User: The target is a rhodanese-like domain-containing protein from a Chloroflexota bacterium.

Target sequence: MIQEVDLQRAKELIGEGIPIVDVREQRDYDSAHVPGAVHIPLNDILMDTSILPEGDILFVCNVGVTSRVASEMALAAGRANVYNMSDGTKGWVAEGNPVDSA

Starting binder: SKKFRERIKFLIKLIKKEFERMVEEIEELIKEAEEGGEEDEEEILELIADILDEIITLIRFLIKLIKKYIEEQQ

Computed backbone of the complex, before any changes:
Amino acid sequence: MIQEVDLQRAKELIGEGIPIVDVREQRDYDSAHVPGAVHIPLNDILMDTSILPEGDILFVCNVGVTSRVASEMALAAGRANVYNMSDGTKGWVAEGNPVDSA
Amino acid sequence: SKKFRERIKFLIKLIKKEFERMVEEIEELIKEAEEGGEEDEEEILELIADILDEIITLIRFLIKLIKKYIEEQQ
Repeated sequence: MIQEVDLQRAKELIGEGIPIVDVREQRDYDSAHVPGAVHIPLNDILMDTSILPEGDILFVCNVGVTSRVASEMALAAGRANVYNMSDGTKGWVAEGNPVDSA
Repeated sequence: SKKFRERIKFLIKLIKKEFERMVEEIEELIKEAEEGGEEDEEEILELIADILDEIITLIRFLIKLIKKYIEEQQ
């Protein structure tokens, strides 16, 4: 089962060093993303999960839908712990949290 | 190939599950908008639109996969 996490829990996971994977399209990632997030588009993950970081992963998209699909795919590929940021990047921004851009 | 077809079947099943979940979530959001004030309604409608945008992204991906599969069979 995927672990759905709110923004507070997501911040705790990030502080623990859990890799963040942003599954959005390049344009969205370049515009604004959670600091430290690695960009791996959903299309690439669904074709080949071996490109994902090792260990536990926190997936993020805009509002938690496409990142949940990425989370399900990673679980099916044998990951032990997979987290989905259910509020997404839009929730992260709406709460006033910092972002990076390209 | 048989492996590619099984991957497509798995992905369709996965995305269908996500669609069903999102329909339920949108239905709950619509009920909240009907019960709330005008300001709450606008925020809820924006969230519904964002969810629909992500569903469209999933649909576009499936179409791309199916087209790729058809091309490779020829």

All structures and binding outcomes here are computational estimates, and none has been measured.

In the binder's first helix, Leu11 rests on target Leu46 and Arg21 on target Arg68. Is aspartate in place of Leu11, with lysine in place of Arg21, likely to strengthen binding?

Advisor: No, it is predicted to weaken it greatly. Asp11 only grazes target Leu46 and Met73, while Lys21 still meets Arg68. A charge against a hydrophobic surface is the likelier culprit, though neither substitution is isolated.

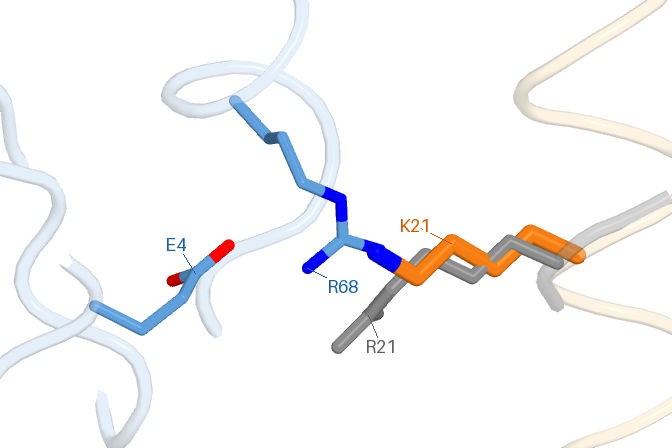
Lysine in place of Arg21 near target Glu4 and Arg68, with the old side chain gray, the new orange and the target's residues blue. Only one of the repeated predictions is pictured each time, with dashes for its possible hydrogen bonds; the description keeps to bonds found in a majority of the models.

User: How does methionine in place of Leu11, the Leu46 contact, change affinity for the target?

Advisor: It raises predicted affinity, and this mutant becomes the current lead. Met11 reaches target Val69, while binder Phe10 picks up Leu46. A flexible hydrophobic chain may fit this patch better.

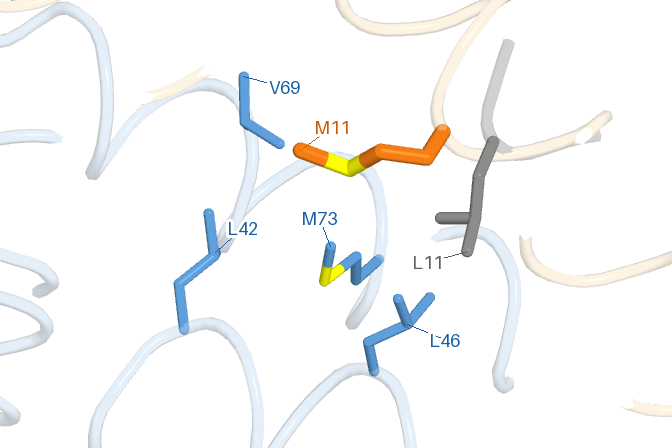
Methionine in place of Leu11, with target Leu42, Leu46, Val69 and Met73.

User: In the second helix, Asp50 forms a salt bridge with target Lys90, and Leu58 touches target Thr66 and Val69. Any binding penalty from methionine in place of Asp50 and lysine in place of Leu58?

Advisor: Yes, a large predicted one, with no reliable model of the complex. Losing the salt bridge or burying lysine's charge could each be responsible.

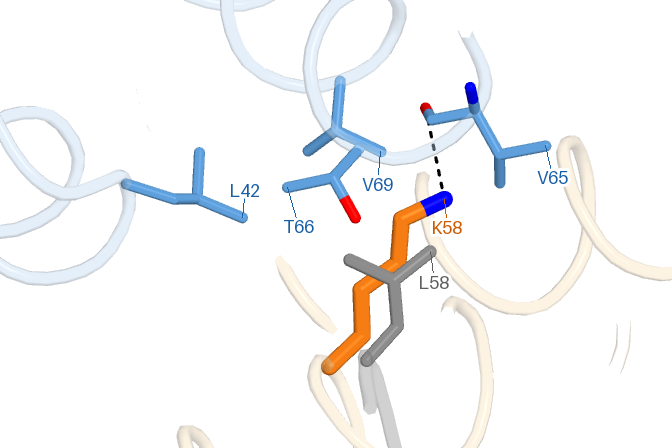
Lysine in place of Leu58, with target Leu42, Val65, Thr66 and Val69.

User: Binder Arg7 lies against target Leu46 and Met47, hydrogen-bonding to the latter's backbone; binder Lys68 has no steady contact. Does binding get worse or better with lysine in place of Arg7 and arginine in place of Lys68?

Advisor: Better, by prediction, so both join the current lead. Lys7 bonds to the target's Leu46 backbone instead, and the binder's new Arg68 brushes target Asn43 and Met47. Either could account for the gain.

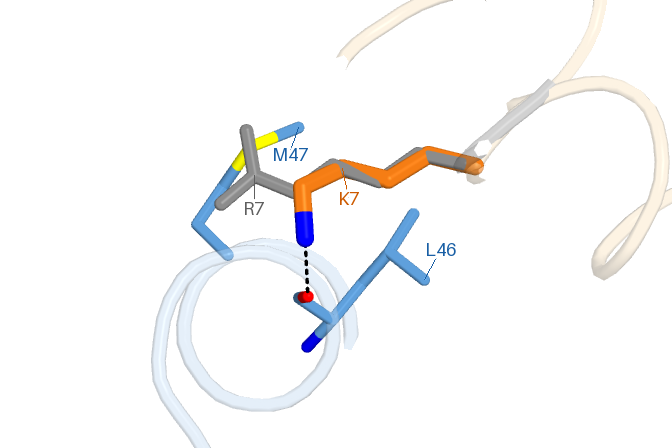
Lysine in place of Arg7, with target Leu46 and Met47.

User: Binder Asp50 pairs with target Lys90, and Glu54 hydrogen-bonds to target Val63 and Thr66. Is tryptophan in place of Asp50, with phenylalanine in place of Glu54, likely to strengthen binding?

Advisor: No, predicted binding falls sharply, and no convincing bound arrangement emerges. Bulky rings presumably cannot replace the carboxylates' polar interactions.

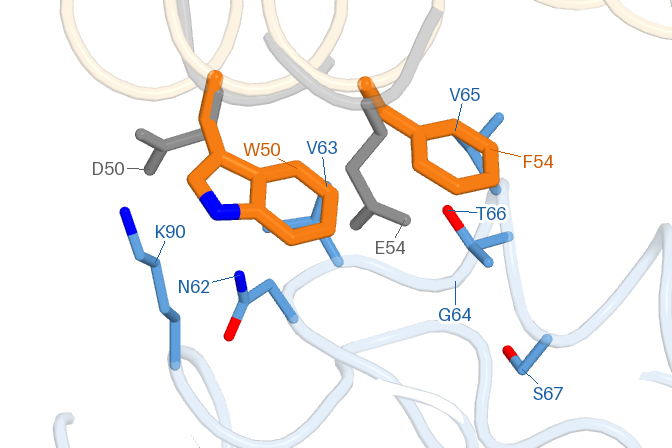
Phenylalanine in place of Glu54 and tryptophan in place of Asp50, laid onto the earlier pose, with target Asn62 through Ser67 and Lys90.

User: How does lysine in place of Glu54 alone, at those hydrogen bonds, change affinity?

Advisor: It lowers predicted affinity greatly. The binder shifts, and Lys54 touches target Val63 and Val65 without hydrogen-bonding. Backbone NH groups there probably need an acceptor, whereas lysine is a donor.

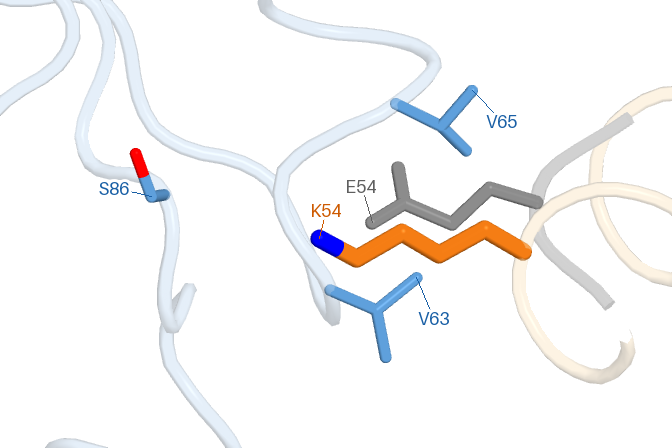
Lysine in place of Glu54, the old binder laid onto the new pose, with target Val63, Val65 and Ser86.

User: Lys7 bonds to the target's Leu46 backbone, and binder Ile51 skims target Val63 and Val65. Any penalty from tryptophan in place of both?

Advisor: Yes, a predicted penalty. Trp51 settles against Val63, but Trp7 loses the hydrogen bond and hardly reaches target Leu46 or Met47. That loss may outweigh the added packing.

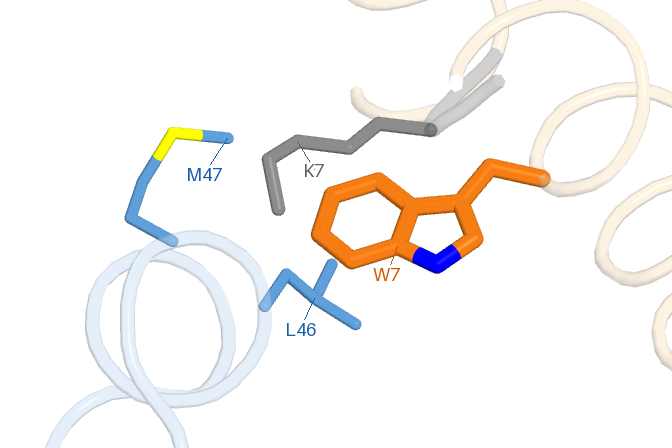
Tryptophan in place of Lys7, with target Leu46 and Met47.

User: Binder Glu25 has no lasting contact, while Phe61 covers target Leu42, Asn43 and Leu46. Is binding worse or better with arginine in place of Glu25 and leucine in place of Phe61?

Advisor: Better, most likely, and the current lead takes both. Arg25 stays clear of the target, Leu61 keeps the same partners, and binder Glu54 gains a hydrogen bond to target Val65's backbone. The smaller leucine may improve seating, but Arg25 could also contribute.

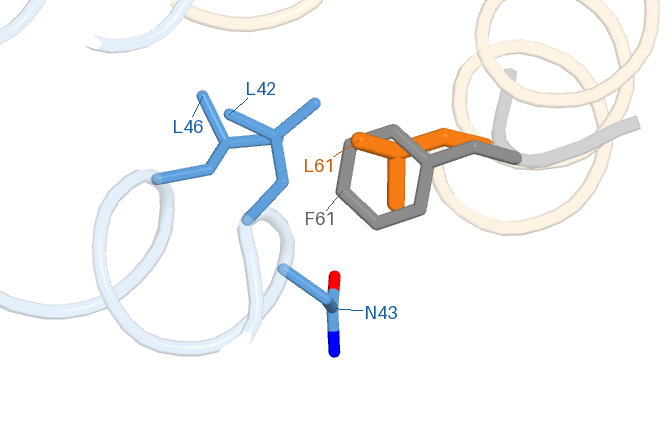
Leucine in place of Phe61, with target Leu42, Asn43 and Leu46.

User: Binder Leu65, in the second helix, sits against target Leu46. Is threonine in place of Leu65 likely to strengthen binding?

Advisor: No, it probably weakens it. Thr65 scarcely reaches Leu46, and binder Glu54 loses its bond to target Thr66's side chain. A short, polar residue seems to cover this hydrophobic spot less well.

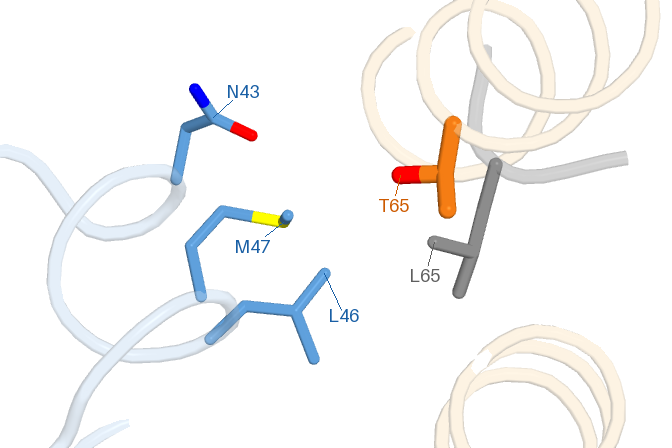
Threonine in place of Leu65, with target Asn43, Leu46 and Met47.

User: Binder Tyr69 has no steady target contact. How does leucine in place of Tyr69 change affinity?

Advisor: It probably leaves it unchanged. Leu69 also stays off the target, and the current lead stands.

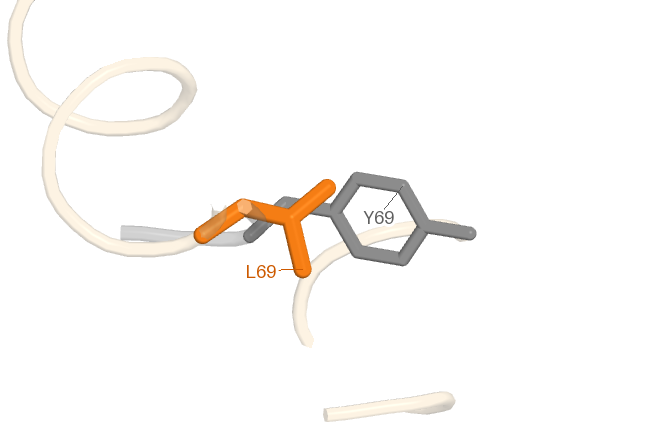
Leucine in place of Tyr69, with no target residue close enough to draw.

User: Any penalty from valine in place of Ile51, which lightly touches target Val63 and Val65?

Advisor: None is predicted, and no bonus either. Val51 makes the same glancing contacts, so the extra carbon apparently matters little.

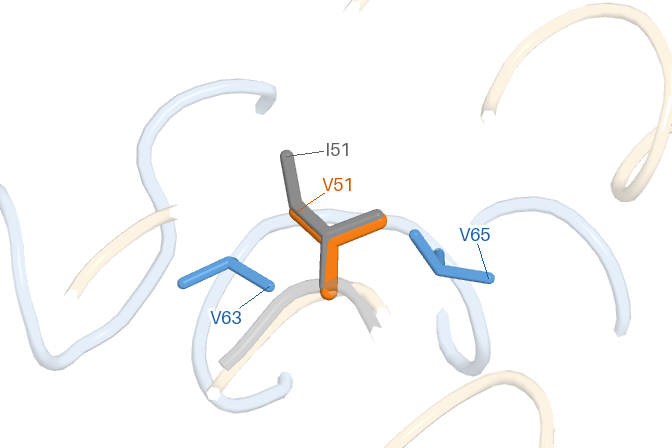
Valine in place of Ile51, with target Val63 and Val65.

User: Binder Glu46, in the second helix, makes no regular contact. Is binding worse or better with glutamine in place of Glu46, plus valine in place of Ile51?

Advisor: Most likely neither. Gln46 remains off the interface and Val51 at its fringe, so neither is kept.

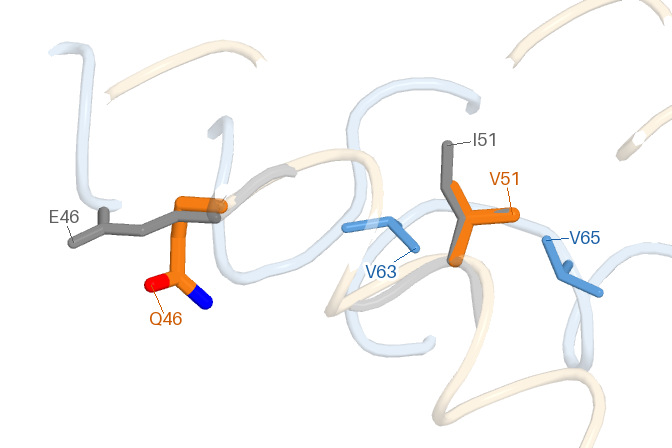
Valine in place of Ile51 and glutamine in place of Glu46, with target Val63 and Val65.

User: Glu54 now hydrogen-bonds to the backbone of target Asn62, Val63, Val65 and Thr66, and to Thr66's side chain. Is leucine in place of Glu54 likely to strengthen binding?

Advisor: No, it is expected to weaken it severely, and the binder finds no dependable placement. Leucine would presumably leave those polar groups without a partner.

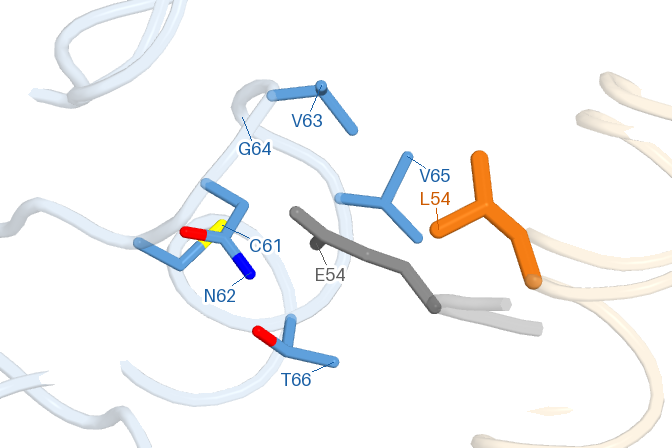
Leucine in place of Glu54, with target Cys61 through Thr66.

User: How does threonine in place of Leu65, the Leu46 contact, combined with leucine in place of the noncontacting Tyr69, change affinity?

Advisor: It lowers predicted affinity greatly. Both new residues touch target Met47, and Thr65 meets Leu46, but binder Glu54 loses bonds to target Val63's backbone and Thr66's side chain. That disturbance may explain why the pair fares worse than either substitution alone.

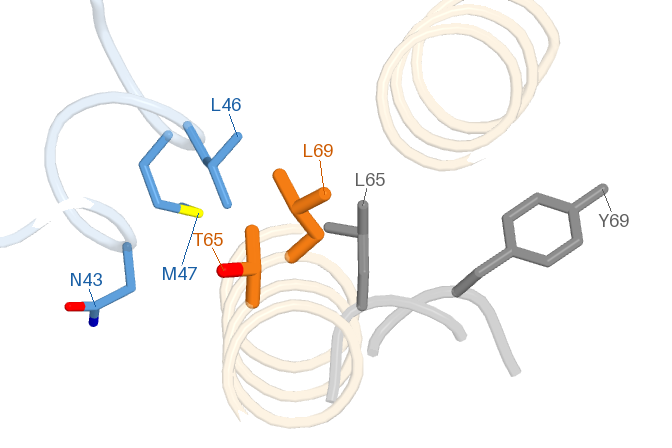
Threonine in place of Leu65 and leucine in place of Tyr69, with target Asn43, Leu46 and Met47.

User: Any penalty from methionine in place of Glu54, at the target's Asn62 to Thr66 stretch?

Advisor: Yes, a heavy predicted one, with no trustworthy bound structure. Methionine has similar reach but no carboxylate, suggesting that shape alone is insufficient.

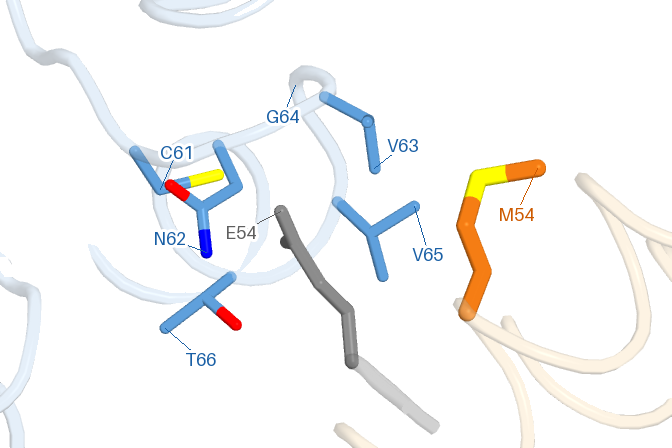
Methionine in place of Glu54, with target Cys61 through Thr66.

User: Binder Glu18 touches target Val65 and Val69 and forms a salt bridge with target Arg68, which Arg21 also contacts. Is binding worse or better with tryptophan in place of Glu18 and threonine in place of Arg21?

Advisor: Much worse, most likely. Trp18 lies against Val65 and Arg68 and bonds to Val65's backbone, while Thr21 loses contact. The missing salt bridge is a plausible cause, though the substitutions come together.

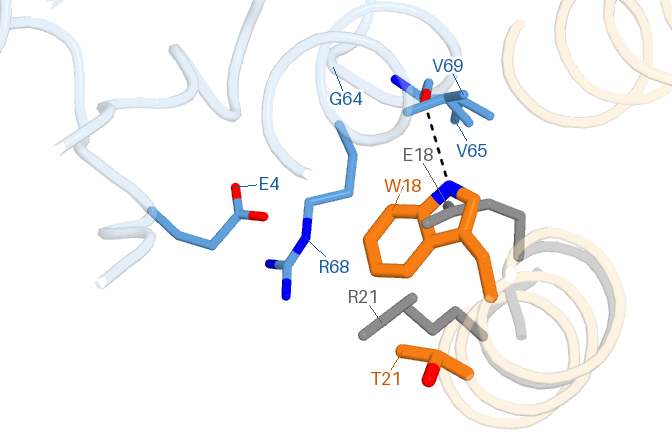
Tryptophan in place of Glu18 and threonine in place of Arg21, with target Glu4, Gly64, Val65, Arg68 and Val69.

User: Binder Phe10 rests on target Met73 and Ala76, and Met11 on Leu46. Is arginine in place of Phe10, with phenylalanine in place of Met11, likely to strengthen binding?

Advisor: No, probably neutral, so the current lead stays. Arg10 loses contact, while Phe11 spans target Leu46, Val69 and Met73. One ring may compensate for the other.

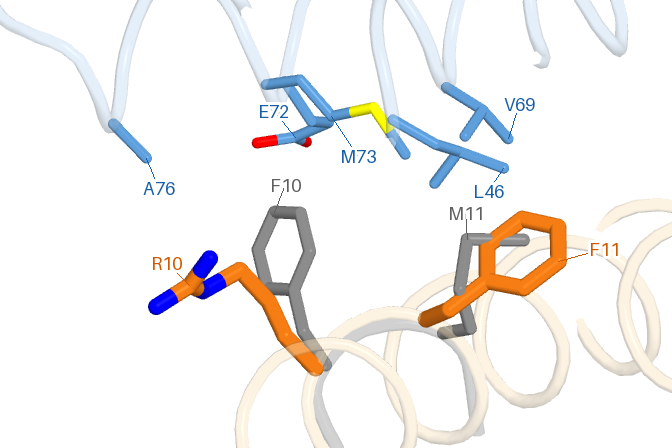
Phenylalanine in place of Met11 and arginine in place of Phe10, with target Leu46, Val69, Glu72, Met73 and Ala76.

User: Binder Ile55 grazes target Val65, and Leu58 touches Thr66 and Val69. How do threonine in place of Ile55 and glutamate in place of Leu58 change affinity?

Advisor: They lower predicted affinity greatly. The binder shifts: Thr55 loses contact, Glu58 hydrogen-bonds to target Thr66, and Glu54 pairs with target Lys90. The new carboxylate may compete for Glu54's site.

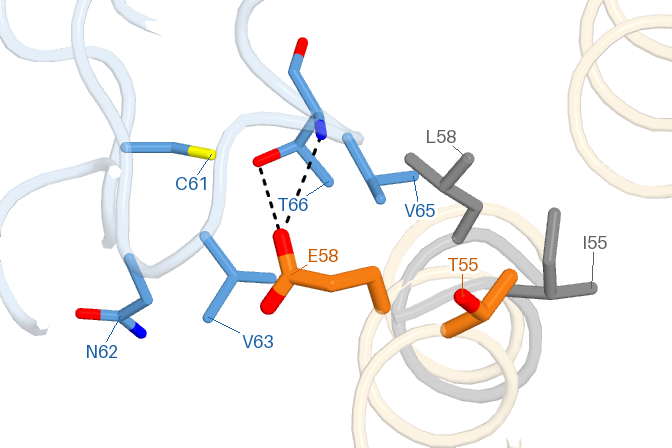
Glutamate in place of Leu58 and threonine in place of Ile55, the old binder laid onto the new pose, with target Cys61, Asn62, Val63, Val65 and Thr66.

User: Which design is best overall?

Advisor: The one carrying Lys7, Met11, Arg25, Leu61 and Arg68, with a confidently modelled interface and far better predicted binding than the start.

Its sequence: SKKFREKIKFMIKLIKKEFERMVERIEELIKEAEEGGEEDEEEILELIADILDEIITLIRLLIKLIKRYIEEQQ

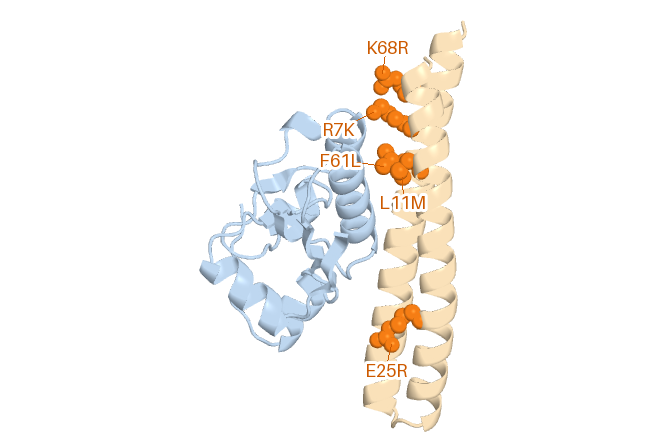
The final complex, target pale blue and binder pale orange, with side chains that differ from the start as orange spheres.

User: What does this target want from a binder?

Advisor: Above all, the predictions favor glutamate at binder position 54, accepting hydrogen bonds from the target's Asn62 to Thr66 stretch. They also favor hydrophobic side chains at binder positions 11, 58, 61 and 65, covering target Leu42, Leu46 and Val69.

Paired substitutions give weaker support for Lys7 at the target's Leu46 backbone, and for Glu18 and Asp50 opposite target Arg68 and Lys90. Binder positions 46, 51 and 69 tolerate the modest changes tried, though Leu69 fares poorly alongside Thr65.

The predictions argue against replacing Glu54, putting charges at binder positions 11 or 58, shrinking Leu65 to threonine, or trading polar contacts for bulky rings.